How can a small protein grip a surface that is rich in positive charge and built largely from loops? That is the problem posed by this site on 2-amino-4-hydroxy-6-hydroxymethyldihydropteridine pyrophosphokinase, a folate pathway enzyme, here from Epsilonproteobacteria. Its arginines lie among hydrophobic side chains and stretches of exposed backbone.

The target sequence is: MAVLRKRIGPGLTLLRTELFPCRLPAQTLRRGEREAWIGIGGNLGDVPRRFEHLRHALARSSGIRVLECSPILINPPFGYLEQPDFYNAVLRIATTLSPMELLRRLQGIERRFGRVRTFKDAPRTLDLDILFYGEQRVDLPDLQIPHPHWQDRDSVRLPLSWMRSRLPLRAIRKLKRRRGEADTAP

The starting design, a helical minibinder of 66 residues, is: GPSRAFLEEQFNKIKAFAEEHPSERAERIVKEVEKILKEPDLKKAAKKFLEALNDYMKYVNSVLDQ

Backbone model:
């Protein structure tokens, strides 16, 4: 597996692996597909190797096509905390699954990857988050789309900035200004 | 910090994964985590649990490699 590391700033490293980044030649959505953006992260064990397995698992999952993967962001801890390096990436997918079906599917994949939940300030085994689902807003107890912290985290913003695909930012910002009503039904 | 019930919930997930992918390594990991949960100092148990997760995730990756 080819691996390339590039320091991009204080404590920040871009990591390129075989499948991160990855981009399909054909980016057009098929009939019945919606784009979705998935954040992935972890800092326990060989996370880049786990991300490679995850990329394959997503591509084999019925109703999901992986259109693009970002490079991996490495954000090692600084200061006095003893934690492994944090690894993050973003995937753009095409999916025929509804937002809740997609959530359930991602949770199933997390279980197959041996995910355990940890507690505040503890290392993470594997997290899959739905960042965006088309231009749709979802406000359910178990699911918030757009992800409430997508704009505040370098772990999301930097991988996104390295992708060729672009978020429809005007439409997404419009969603943040609404009061609890879905604007676009599927 | 985490409750003992929370750590037990996560241990049950480790056991379930290990039962699905049985090996001597899986058995050793389950026994080590089980022992960690018997630690009477909850803060110490939580720290040891996080350290044991490194071995657990190596085992998980080896299963995924297959």

Every structure and binding outcome here is computed rather than measured. Each variant is made from the best design so far and compared with it, and edits always refer to the binder.

## Arginine at 61

Is the Asn61 to Arg variant predicted to be a stronger binder? No, it is predicted to be far weaker, and the starting design stays. Asn61, on the binder's third helix, hydrogen bonds to the target's Arg50. The variant cannot be placed reliably, so its contacts are unknown, but a long, positive side chain would plausibly crowd and repel that arginine.

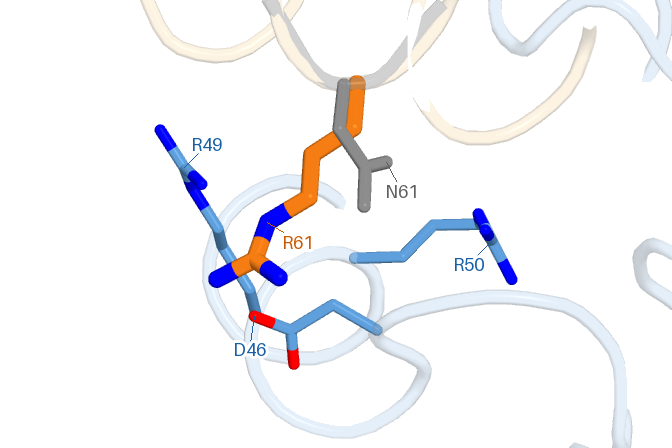
Asn61 to Arg, overlaid on the earlier pose, with the old side chain gray, the new one orange, and target Asp46, Arg49 and Arg50 blue. In every panel, a dashed line is a polar contact in that particular model; some don't hold up in repeat predictions, and the text doesn't count them.

## Positions 10, 46 and 54

Is predicted binding better, worse or the same with Gln10 to Glu, Ala46 to Val and Asn54 to Gln? Better, and all three edits are carried forward.

On the binder's first helix, Glu10 keeps glutamine's hydrogen bond to the backbone of target Arg117 and adds a salt bridge to its side chain. Binder Glu9 now pairs with that arginine too. On the third helix, Val46 rests against target Phe119 as alanine did, while the longer Gln54 reaches target Leu44 and hydrogen bonds to the backbone of Gly45. These gains seem to outweigh binder Phe6 losing touch with Phe119, though no single edit can take the credit.

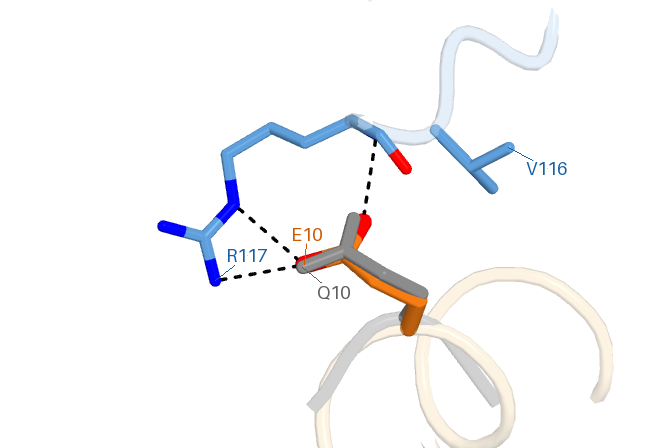
Gln10 to Glu beside target Val116 and Arg117.

## Positions 13, 53 and 54

Would you keep or drop a variant with Lys13 to Tyr, Leu53 to Arg and Gln54 to Asn? Drop it; predicted binding suffers badly, and no trustworthy complex emerges. Binder Leu53 normally nestles against target Leu44 and Val116, a poor setting for a charge. That makes arginine a reasonable suspect, but the other edits may share the blame.

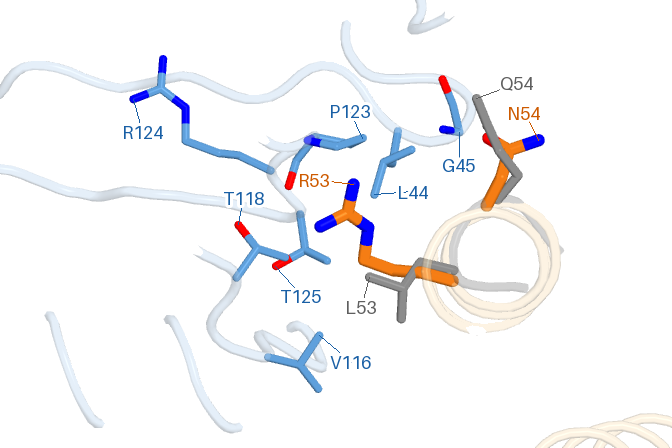
Leu53 to Arg and Gln54 to Asn, overlaid on the earlier pose near target Leu44, Gly45 and Val116.

## Aspartate at 61

What would you predict Asn61 to Asp does to target engagement? The prediction is stronger engagement, and this becomes the best design so far. Asparagine hydrogen bonds to target Arg50 and, by this stage, to the backbone of target Asp46. Aspartate keeps the backbone bond, packs against Asp46 and forms a salt bridge with Arg50. The gain probably comes from adding a complementary charge with almost no change in shape.

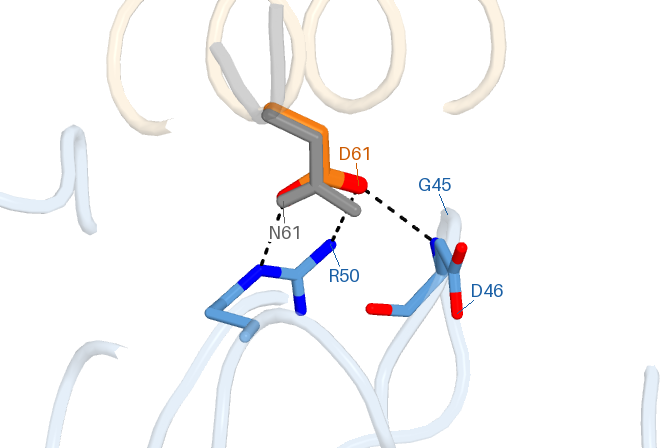
Asn61 to Asp with target Gly45, Asp46 and Arg50.

## Tryptophan at 10

What's the likely effect of Glu10 to Trp? A large loss in predicted binding. Tryptophan retains the packing against target Val116 and Arg117, keeps the backbone hydrogen bond, and even reaches Phe119. However, it cannot form the salt bridge, and binder Ile14 and Leu50 lose contact with target Val116 and Ala122, respectively. The extra bulk apparently does not repay those losses, so Glu10 stays.

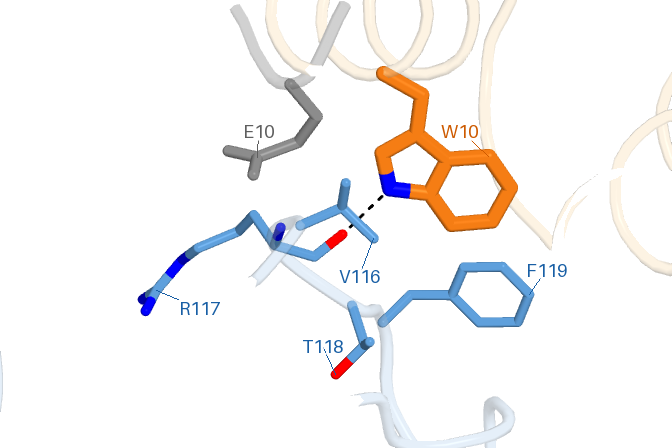
Glu10 to Trp along the target loop from Val116 to Phe119.

## Tyrosine at 13

Would Lys13 to Tyr be a step backward for this binder? Yes, computed binding worsens. Binder Lys13 sits near target Arg117, so removing its positive charge might look helpful. Yet tyrosine only grazes target Arg115, offering little in return. The contacts do not really explain the loss, and lysine remains.

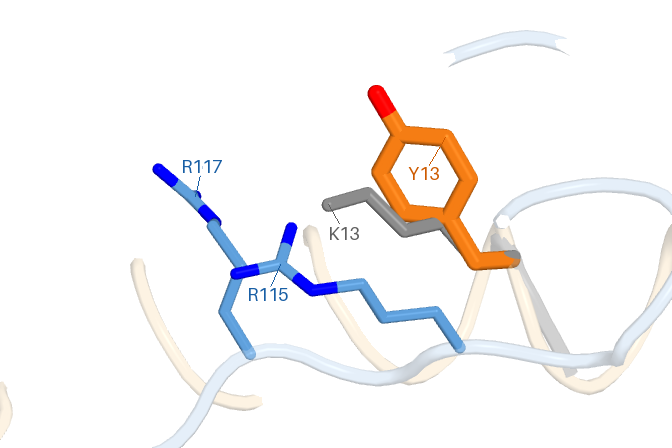
Lys13 to Tyr near target Arg115 and Arg117.

## Serine at 46

Is the Val46 to Ser variant expected to bind more strongly? No, it is predicted to bind about as well, and valine is retained. Serine still touches target Phe119, although binder Gln54 slips away from target Leu44. Alanine, valine and serine all make the Phe119 contact, which suggests that this position tolerates various small side chains.

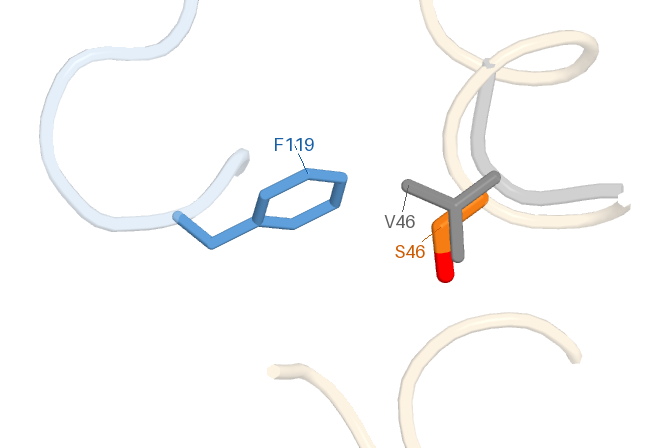
Val46 to Ser next to target Phe119.

## Positions 6, 13 and 60

Do Phe6 to Glu, Lys13 to Val and Val60 to Tyr leave modelled binding better, worse or the same? Far worse, with no dependable placement on the target. The variant removes the binder ring that lies against target Arg117 and Thr118, and puts a bulky one where valine meets target Gly114. Either could hurt, as could losing Lys13, and their effects cannot be separated.

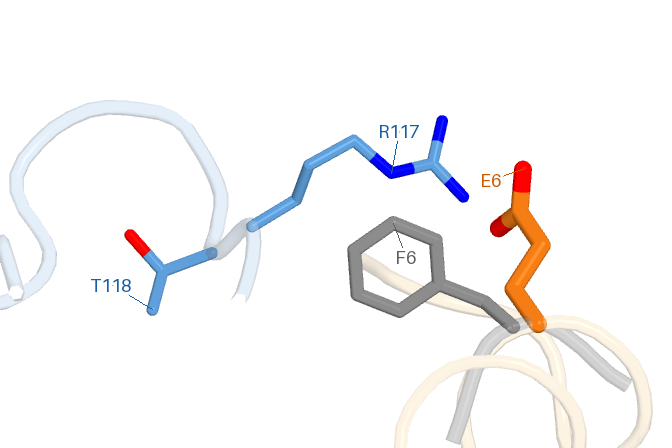
Phe6 to Glu, superimposed on the earlier pose beside target Arg117 and Thr118.

## Isoleucine at 60

Would you keep the Val60 to Ile variant or drop it? Drop it; predicted binding falls sharply. Valine sits against target Gly114, whereas isoleucine merely brushes that glycine and its neighbor Phe113. Glycine has no side chain, so packing here means fitting closely against backbone. One extra carbon may spoil that fit, though the contact change is modest for so large a loss.

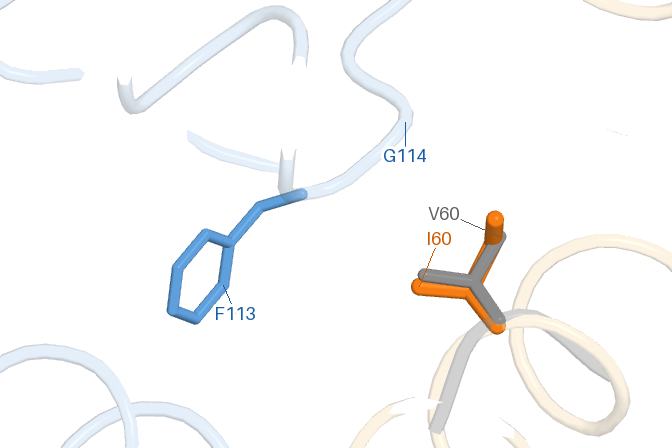
Val60 to Ile opposite target Phe113 and Gly114.

## Leucine at 10

Can you predict the consequence of Glu10 to Leu? Engagement is expected to be much weaker. Leucine still touches target Val116 but gives up the packing, hydrogen bond and salt bridge with Arg117. Binder Phe6 and Glu9 lose that arginine as well, suggesting that Glu10 helps hold it in place for its neighbors.

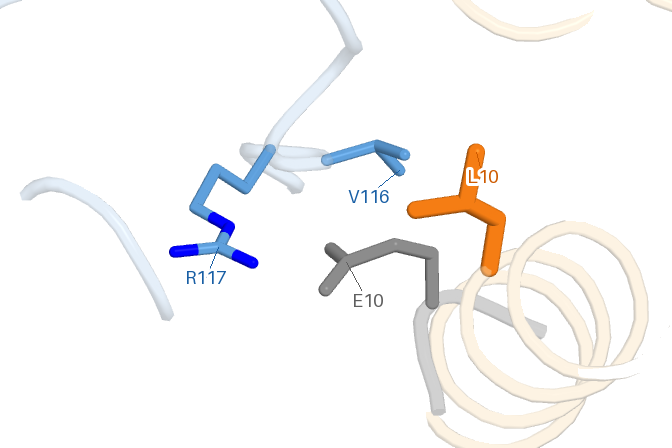
Glu10 to Leu with target Val116 and Arg117.

## Positions 6, 10 and 17

What's the likely effect of combining Phe6 to Glu, Glu10 to Arg and Phe17 to Gln? A steep predicted loss in binding, with the variant's position left uncertain. Arginine brings a like charge toward target Arg117, while the other edits strip away rings that cover target Arg117, Thr118 and Gly114. Together they probably undo much of the first helix's contribution.

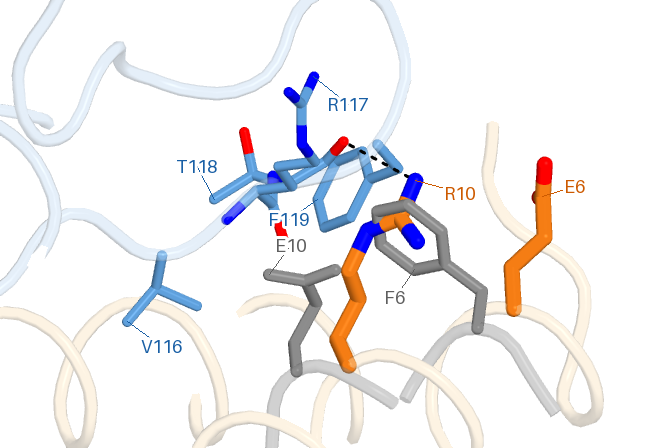
Glu10 to Arg and Phe6 to Glu beside target Val116 through Phe119.

## Positions 6, 17 and 56

Would Phe6 to Ala, Phe17 to Tyr and Tyr56 to Phe be a step backward? Yes, modelled binding worsens greatly. Binder Tyr17 gains a hydrogen bond to the backbone of target Arg112, but Phe56, lacking a hydroxyl, loses the one to target Gly114. Binder Ala6 scarcely reaches target Thr118, and although other residues move in on that threonine, Glu9 and Glu10 lose their salt bridges to target Arg117. The new contacts seem a poor trade for the old.

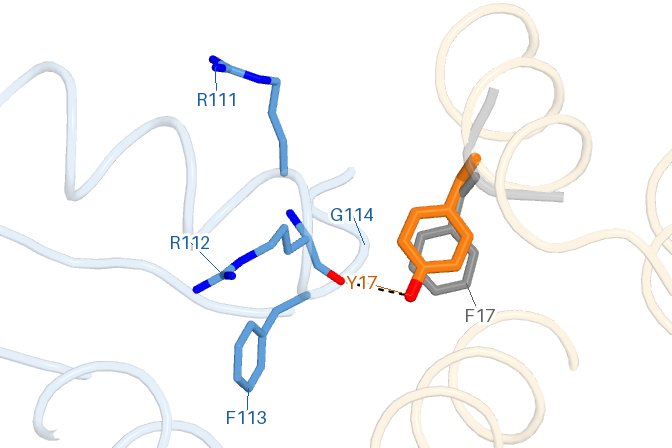
Phe17 to Tyr near target Arg111 through Gly114.

## Positions 10, 53 and 56

Do Glu10 to Ser, Leu53 to Phe and Tyr56 to Met make a stronger predicted binder? No, a far weaker one, with no convincing bound arrangement. Serine cannot form a salt bridge with target Arg117, methionine lacks the hydroxyl that bonds to target Gly114, and phenylalanine may crowd target Leu44 and Val116. Any of these could contribute.

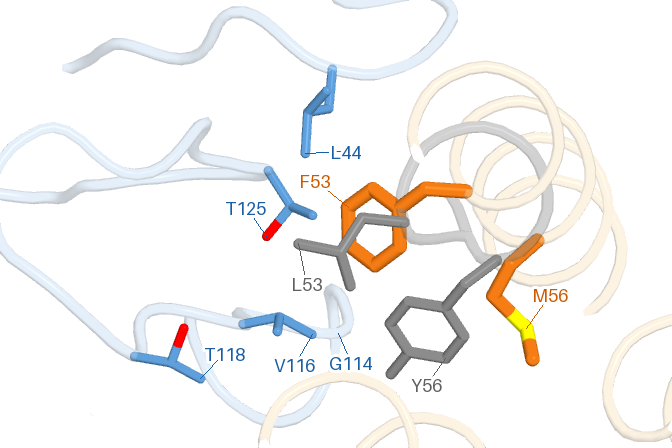
Leu53 to Phe and Tyr56 to Met among target Leu44, Gly114 and Val116.

## Positions 9, 10 and 50

Is a variant with Glu9 to Pro, Glu10 to Ala and Leu50 to Glu better, worse or the same? Its computed binding is much worse. The salt bridges to target Arg117 vanish, as binder Pro9 makes no lasting contact and Ala10 meets target Thr118 instead. Where leucine covers target Thr118, Phe119, Ala122 and Pro123, glutamate only skims Phe119. Charge probably suits this largely nonpolar patch poorly, and proline may also disturb the first helix.

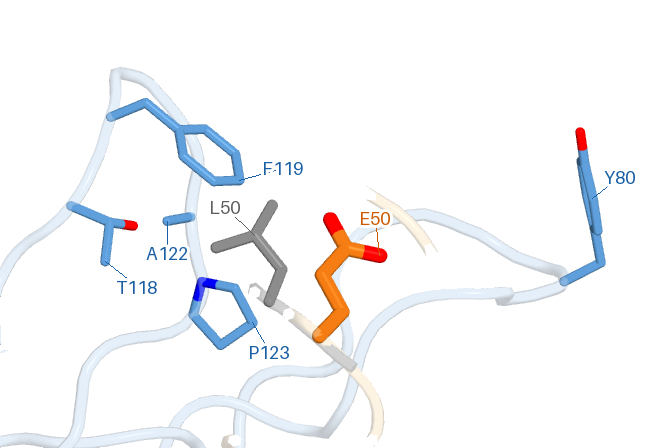
Leu50 to Glu near target Thr118, Phe119, Ala122 and Pro123.

## Tyrosine at 61

Would you keep Asp61 to Tyr or drop it? Drop it; predicted binding suffers severely, and the variant cannot be positioned with confidence. Tyrosine removes the charge that pairs with target Arg50 and is probably too large for aspartate's place beside the backbone of target Asp46.

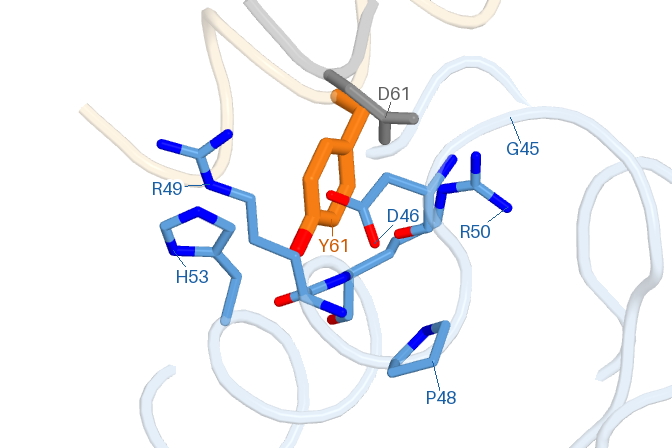
Asp61 to Tyr, laid over the earlier pose near target Asp46, Arg49, Arg50 and His53.

## What the target wants

The best design overall is: GPSRAFLEEEFNKIKAFAEEHPSERAERIVKEVEKILKEPDLKKAVKKFLEALQDYMKYVDSVLDQ

It carries Gln10 to Glu, Ala46 to Val, Asn54 to Gln and Asn61 to Asp. Its interface is modelled confidently, and its predicted binding is far better than the starting design's.

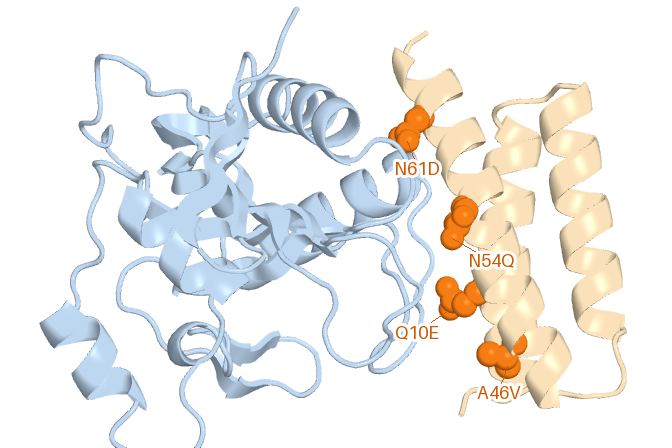
The final complex, with the target pale blue, the binder pale orange and the changed side chains as orange spheres.

The predictions favor acids that meet the target's arginines: binder Glu9 and Glu10 at Arg117, the compact Asp61 at Arg50, and the unedited Asp65 at Arg49. Glu10 and Asp61 have the clearest support, and both also hydrogen bond to target backbone.

Between those charges, the predictions favor closely fitted nonpolar packing, with binder Leu50 against target Phe119 and Pro123, Leu53 against Leu44 and Val116, and Val60 against Gly114. The binder's Phe6 and Phe17 rings and Tyr56 hydroxyl appear worth keeping, though they, like the leucines, are edited only in combinations. Binder position 46 accepts a small side chain, polar or not.

The predictions argue against hydrophobic replacements at binder position 10, large side chains at 61, even slight enlargement at 60 and tyrosine at 13. Less directly, they also discourage putting charges into the nonpolar contacts or facing the target's arginines with new positive ones.